The binder covered a surface of a FeoA domain protein from Thermoplasmata made up of an exposed strand edge, the neighbouring strands on one side of it and a helical patch on the other. The binder itself was a 75-residue minibinder.

Target sequence: MQSTTAASADRGIPISLAKAGECGTVVRITGDAGTRKFLTDLGFTVGAQVQAVTDVKGSKILAVRGSRIAVDSRMASKIYFRPE

Starting binder sequence: EIDRYLKELYEKIKEKLDEGDDEEILEVPGEPIVERIISEDEKIYTKFVEIDGRKFLVDVIRFKGSVVIVMRELQ

Co-folded model of the target and the binder:
């Protein structure tokens, strides 16, 4: 399924679907208010450059703002990015 | 290297939590510097580690049933 056609503009795709090495820009954070605050405090803010560094058994290592962050797929699915 | 370290650390912690053993987070390599209980849904253990002569601060976070690990390099 090619979900990238959902808009080159503002929708993005969940970073849980990113391929290893794929870079992009955060466009949206979803989830309840506590989850959104948690993720934005980690550096996942709209406009932030992010990379899906690698996958491990349904988890991802992400790079954002100079940090490496390991998350499971549930948490990664709440971060939408626009691939470059 | 750091990505392999982070991957192995995440897998080890996730495996221990799946066994229902929250105390195993304290057995992660490195001495915990700070334990912070932020809320019912968020607990943070901060550890100092050195990999290949590079120094990192590692936050191991329990958040709403998920594990999140943040590594930041220190200068």
């Amino acid at each position: 399924m090619q979900s990238t056609t959902a808009a080159s503009a503002d929708r993005g795709i969940p970073i849980s679907l990113a391929k290893a090495g794929e870079c992009g820009t955060v466009v949206r954070i979803t989830g309840d208010a506590g989850t959104r605050k948690f993720l934005t405090d980690l550096g996942f803010t709209v406009g932030a450059q992010v990379q899906a560094v690698t996958d491990v058994k349904g988890s991802k290592i992400l790079a954002v703002r100079g940090s490496r962050i390991a998350v499971d797929s549930r948490m990664a699915s709440k971060i939408y990015f626009r691939p470059e | 290297e750091i990505d392999r370290y982070l991957k192995e650390l995440y897998e080890k912690i996730k495996e221990k939590l799946d066994e229902g053993d929250d105390e195993e987070i304290l057995e992660v390599p490195g001495e915990p510097i700070v334990e912070r209980i932020i809320s019912e849904d968020e607990k943070i253990y901060t550890k100092f580690v050195e990999i290949d002569g590079r120094k990192f601060l590692v936050d191991v976070i329990r958040f709403k049933g998920s594990v999140v690990i943040v590594m930041r390099e220190l200068q």

All structures and binding outcomes here were predicted by computer, and none came from an experiment.

In the starting model, the binder's fourth strand paired with the target's edge through backbone hydrogen bonds to Arg68 and Ala70. The binder's first helix lay across target Val56, Ile61 and Ala70, while its sheet met target Phe38 in the helical patch. Each round made substitutions in the parent sequence, meaning the best design so far, and they were carried forward only if predicted binding improved.

## Round 1

Y10Q, K64L and V68A lowered predicted affinity. In the binder's helix, Gln10 bonded to target Ser59 but lost the tyrosine's hydrogen bond to the backbone of target Asp72. Binder Leu64, in a loop, gave up a salt bridge with target Asp32, and the small Ala68 no longer reached target Val71. Any of these losses could have mattered.

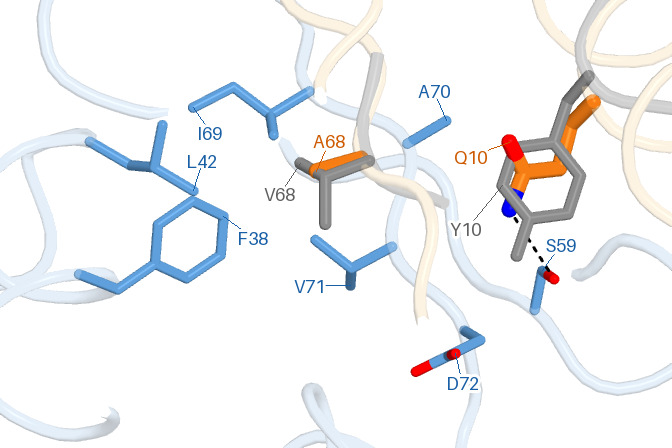
Y10Q and V68A, with old side chains in gray, new ones in orange, and target residues including Phe38, Ser59, Val71 and Asp72 in blue. The close-ups each come from a single predicted structure, whose polar contacts are dashed; some don't hold up in repeat predictions, and the text doesn't count them.

## Round 2

With Y10T, I61R and M71D, the design was expected to be a much weaker binder. Binder Thr10 touched target Val56 in place of Ser59, Ala70 and Asp72. On the binder's third strand, Arg61 brought a charge against target Phe38 and Leu42, probably a poor match for that nonpolar patch. Binder Asp71 kept the strand pairing.

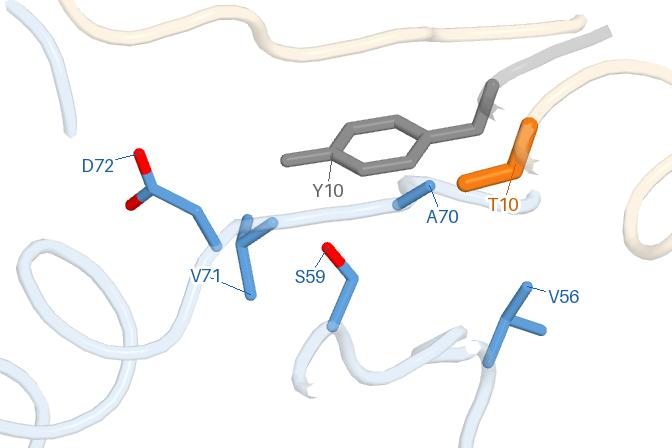
Y10T beside target Val56, Ser59, Ala70 and Asp72.

## Round 3

K7I, S66T and R72N left predicted binding essentially unchanged. Binder Ile7 added contact with target Ile61, and binder Asn72 bonded to target Ser67, while Thr66 lost the serine's hydrogen bonds to target Asp72 and Arg74. These effects were perhaps small, or cancelled out. The parent sequence stayed as it was.

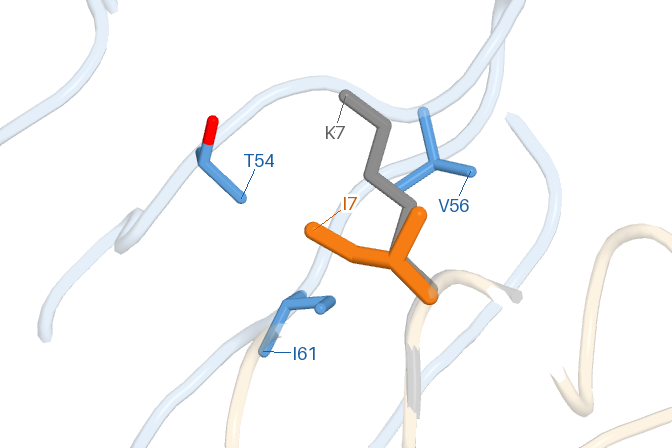
K7I with target Thr54, Val56 and Ile61.

## Round 4

The combination of I2H, V70L and M71E was predicted to be harmful. Binder His2 gained a hydrogen bond to target Arg68, binder Leu70 still rested on target Ile69, and binder Glu71 preserved the backbone pairing. The contacts did not explain the decline.

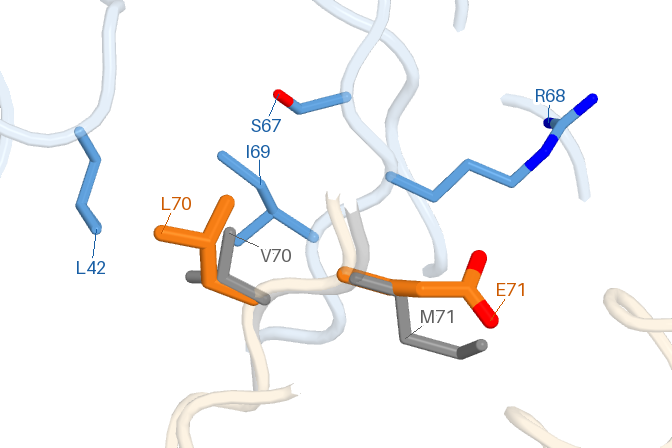
V70L and M71E near target Leu42, Ser67, Arg68 and Ile69.

## Round 5

F63Y, I69F and R72Q reduced predicted binding. Binder Tyr63 added hydrogen bonds to the backbone of target Gly34 and Thr35, and binder Gln72 added one to target Ser67. However, binder Leu6 lost contact with target Ala70, possibly displaced by the bulkier side chain at binder position 69. New hydrogen bonds need not repay the cost of taking polar groups out of water.

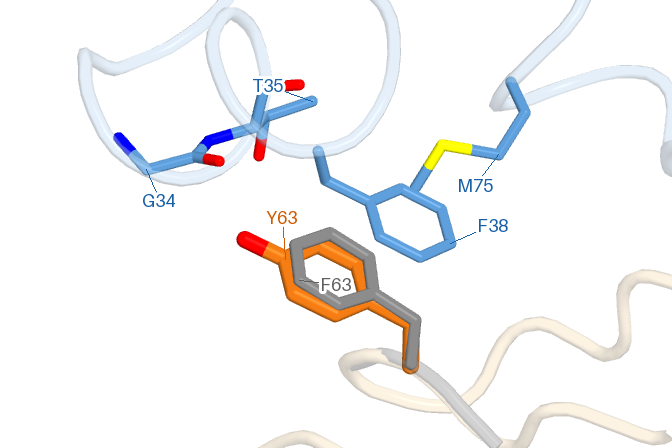
F63Y among target Gly34, Thr35, Phe38 and Met75.

## Round 6

Together, K7E, E11Y and K64Y were predicted to be harmless, but brought no gain and were not kept. Binder Glu7 stayed against target Val56, while Tyr11 shifted to target Lys57. Binder Tyr64 retained the backbone bond to target Arg74 but lost the salt bridge to target Asp32, which suggested that this bridge was dispensable.

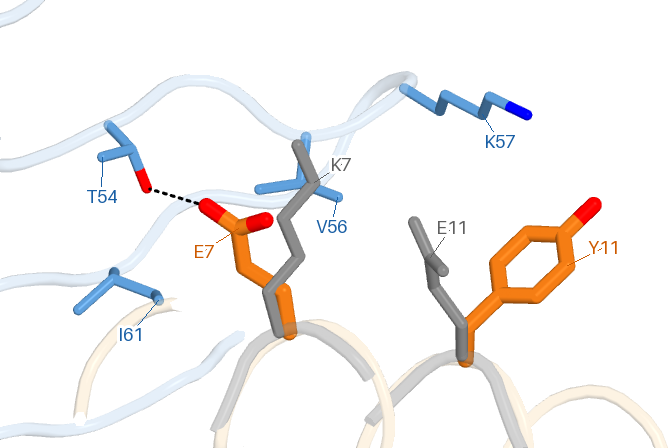
K7E and E11Y near target Val56, Lys57 and Ile61.

## Round 7

After L6Y, S66D and V68M, predicted affinity was far lower. Binder Asp66 formed a salt bridge with target Arg74 but sat close to the like charge of target Asp72, a plausible source of repulsion. The binder's Tyr6 and Met68 both reached more of the target, although their bulk may have strained the fit around the paired strands.

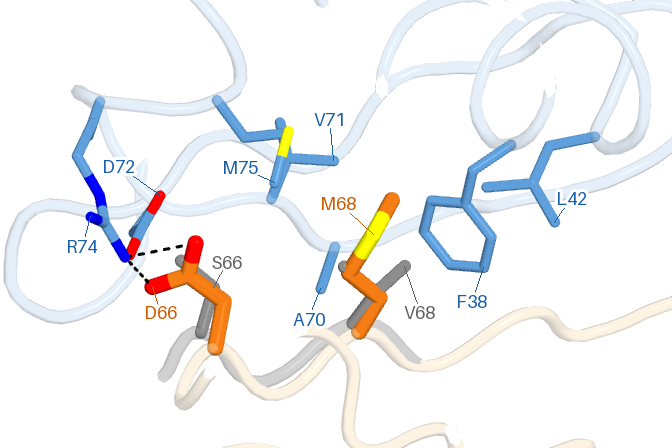
V68M and S66D with target Phe38, Val71, Asp72, Arg74 and Met75.

## Round 8

K7L, F63M and I69F gave what was expected to be a weaker binder. Binder Leu7 spread across more of the target's strands, including Thr54 and Ile61. At the helical patch, binder Met63 kept target Phe38 but lost Thr35 and Met75, so a flexible chain seemed a poor replacement for the broad ring.

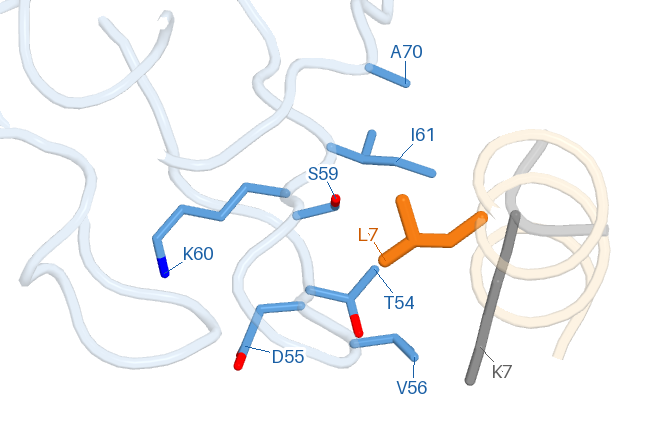
K7L beside target Thr54, Asp55, Val56, Ser59 and Ile61.

## Round 9

L6E, K64P and I69P sharply reduced predicted binding. The complex could not be modelled reliably, leaving no new contacts to interpret. Proline lacks the backbone NH used in strand pairing, so binder Pro69 may have broken the link to target Ala70. Binder Glu6 would also have put a charge into a largely nonpolar contact.

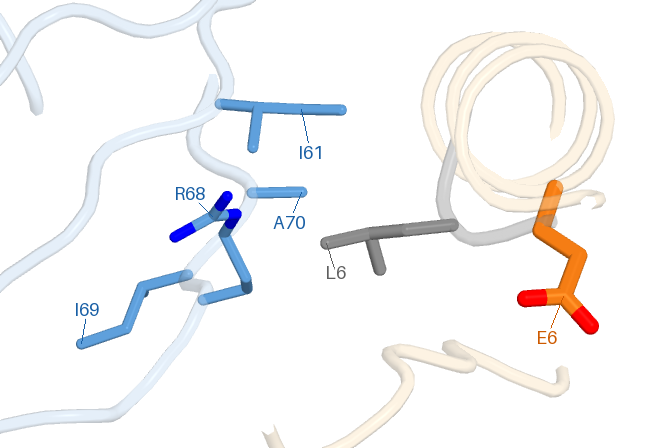
L6E laid onto the parent's pose, with target Ile61, Arg68, Ile69 and Ala70.

## Round 10

The variant carrying K7R, Y10Q and K64Q had lower predicted affinity. Binder Arg7 still touched target Val56, and binder Gln64 exchanged the lysine's contacts for a hydrogen bond to target Thr35. Binder Gln10 bonded to the backbone of target Val71 but lacked the ring's packing against target Ser59 and Ala70, which again pointed to a role for the tyrosine.

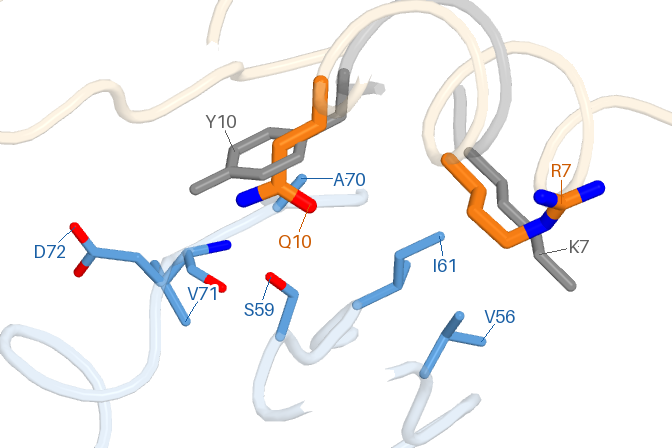
Y10Q and K7R near target Val56, Ser59, Ala70 and Val71.

## Round 11

L6Q, K7R and E42R were predicted to be harmful as a set. All three positions kept their packing partners, and binder Gln6 added a bond to the backbone of target Arg68, so no lost contact accounted for the result. Burying a polar amide against target Ile61 and Ala70 was one possible cost.

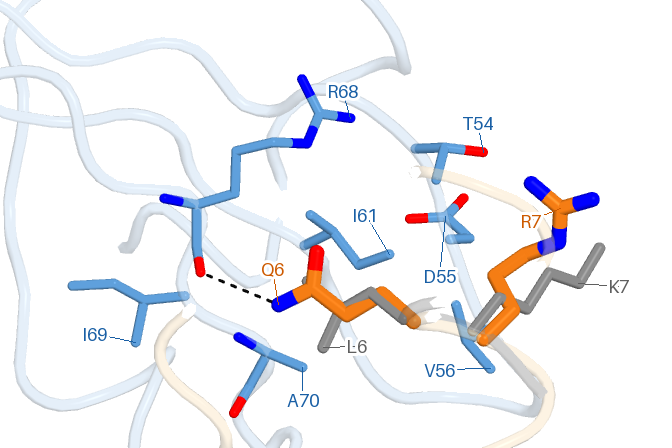
L6Q and K7R with target Val56, Ile61, Arg68 and Ala70.

## Round 12

V67I, V68Q and V70I, all on the binder's fourth strand, lowered predicted affinity. Binder Gln68 occupied the valine's place against target Phe38 and Val71, where a polar group was probably ill suited. Binder Ile70 extended to target Leu42, while Ile67 only grazed the target, as before.

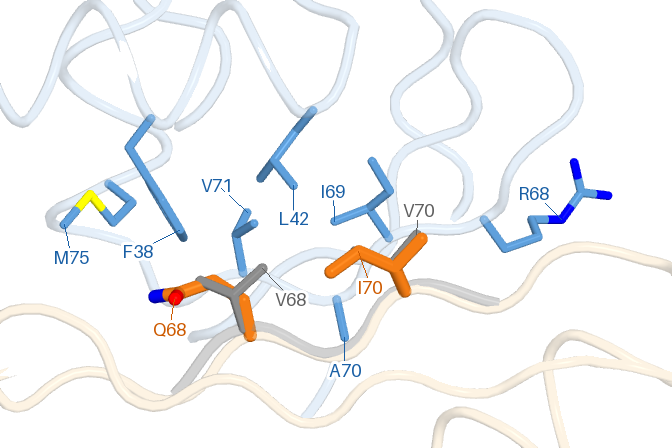
V68Q and V70I beside target Phe38, Leu42, Ile69 and Val71.

## Round 13

With Y10F, E11R and I69S, predicted binding was reduced. Lacking a hydroxyl, binder Phe10 lost the hydrogen bond to target Asp72. Binder Ser69 preserved the strand pairing, but binder Leu6 slipped off target Ala70. Either loss may have outweighed the new contact between binder Arg11 and target Lys57.

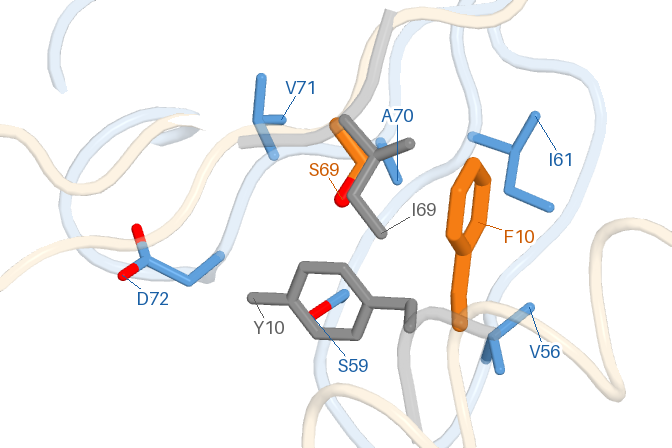
Y10F and I69S near target Ser59, Ile61, Ala70 and Asp72.

## Round 14

E42Y, V67L and I69L improved predicted binding, and this variant became the parent sequence. Binder Tyr42 lay against target Phe38 as the glutamate had, binder Leu67 remained peripheral, and binder Leu69 kept the backbone bond to target Ala70. The unchanged contacts left the gain unexplained. An aromatic neighbour may have suited Phe38 better than a charged one, but no substitution was tested alone.

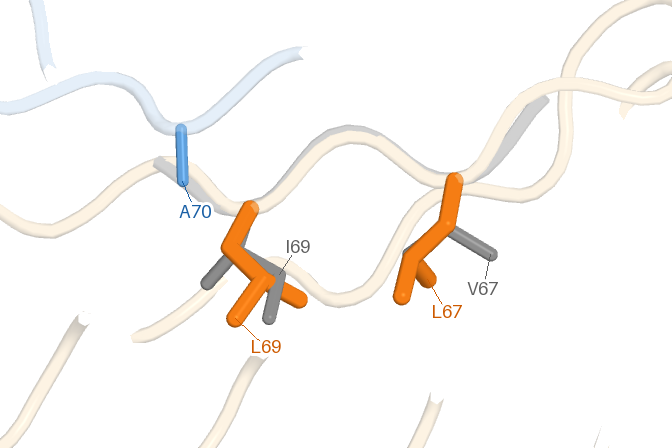
I69L and V67L with target Ala70.

## Round 15

Adding K7W, F63L and K64M produced a design expected to be a weaker binder than the new parent sequence. Binder Trp7 found no partner beyond target Val56, and binder Met64 lost the lysine's polar contacts. Like the earlier methionine, binder Leu63 lost target Thr35 and Met75, suggesting that a ring was needed to span this patch.

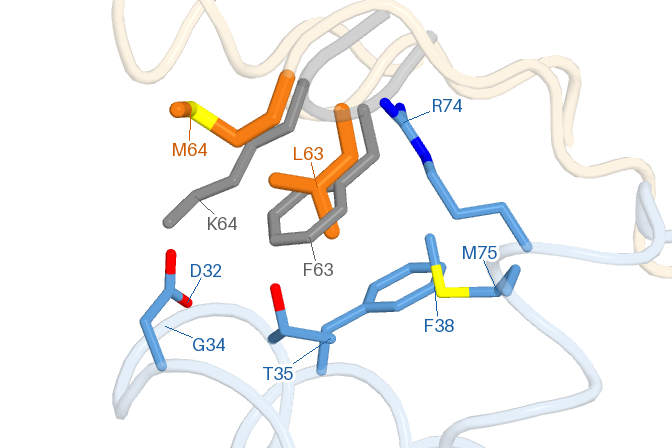
F63L and K64M among target Asp32, Thr35, Phe38, Arg74 and Met75.

## Round 16

For Y10L, F63P and S66Q, predicted affinity was lower. Binder Leu10 touched target Val56 in place of the tyrosine's partners, and binder Pro63 retained only target Phe38. Binder Gln66 lost the hydrogen bonds to target Asp72 and Arg74. Losses on both sides of the paired strands probably contributed.

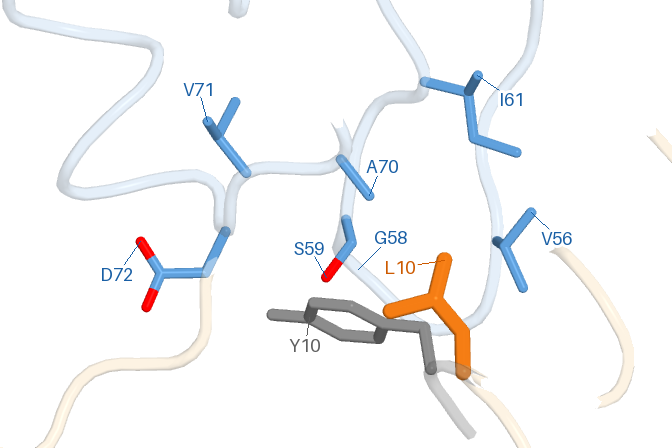
Y10L near target Val56, Ser59, Ala70, Val71 and Asp72.

## Round 17

D3E, V70Y and M71N were together predicted to be harmful. Binder Glu3 kept the salt bridge with target Arg68, and the binder's Tyr70 and Asn71 added contacts around target Ser67. Meanwhile, binder Leu6 lost target Ile61 and Ala70, hinting that these local gains disturbed the seating of the helix.

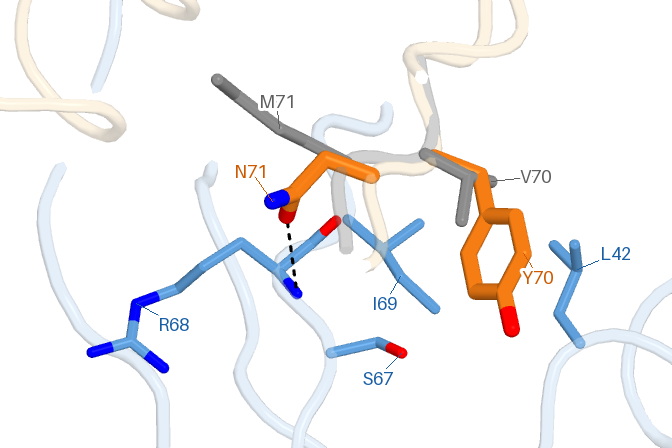
V70Y and M71N beside target Leu42, Ser67, Arg68 and Ile69.

## Round 18

With K7A, Y45L and K47V, predicted affinity was higher, and all three entered the parent sequence. Binder Ala7 touched target Ile61 as well as Val56, and binder Asp3 gained contact with target Val53, as though the smaller side chain let the helix settle closer. The binder's Leu45 and Val47, on its second strand, made no lasting target contact but could have helped indirectly.

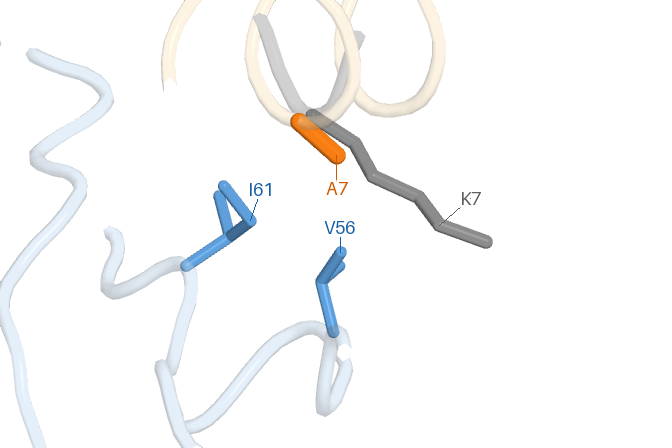
K7A with target Val56 and Ile61.

## Round 19

I61A, L67K and V70I greatly reduced predicted binding. Binder Ala61 still touched target Phe38, binder Lys67 stayed peripheral, and binder Ile70 added target Leu42, so the contacts gave no clear cause. Shrinking binder position 61 may have left a cavity, or the new charge may have disturbed the binder's own packing.

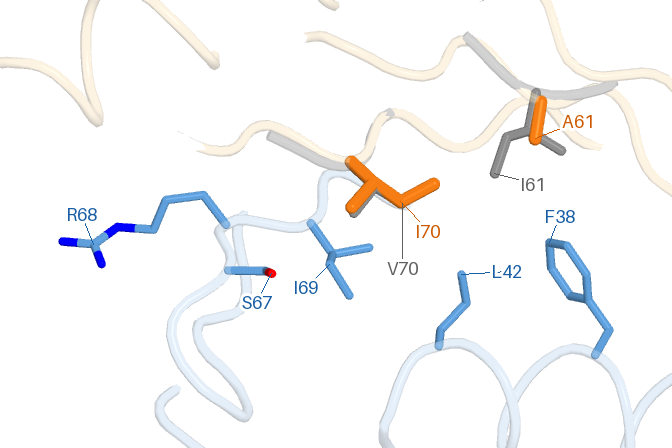
V70I and I61A near target Phe38, Leu42 and Ile69.

## Final design

The best design came from round 18 and carried K7A, E42Y, Y45L, K47V, V67L and I69L. It was expected to be a stronger binder than the starting design, and its interface was modelled with confidence.

Final binder sequence: EIDRYLAELYEKIKEKLDEGDDEEILEVPGEPIVERIISEDYKILTVFVEIDGRKFLVDVIRFKGSLVLVMRELQ

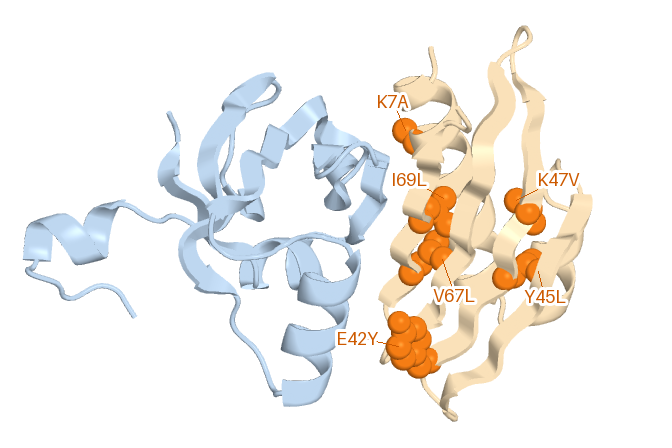
The final complex, with the target in pale blue, the binder in pale orange, and side chains that differ from the start as orange spheres.

## What the predictions favored

The predictions favored a binder strand paired through positions 69 and 71 with target Ala70 and Arg68, with nonpolar packing on both sides. On one side, the binder's Leu6 and Ala7 covered target Ile61, its Asp3 formed a salt bridge with target Arg68, and its Tyr10 combined ring packing with a hydrogen bond to target Asp72. On the other, the binder's aromatic Tyr42 and Phe63 and aliphatic Ile61 and Val68 surrounded target Phe38, while its compact Val70 met target Ile69.

Every variant that replaced binder Leu6, Tyr10, Ile61, Phe63, Val68, Val70 or Met71 had lower predicted affinity, although each carried other substitutions too. Binder positions 7, 11 and 64 accepted some changes. The predictions argued against polar or charged groups in the nonpolar contacts, an acid beside target Asp72, proline in the interface strands, and extra bulk at binder positions 6, 68 and 70, even when it added contacts.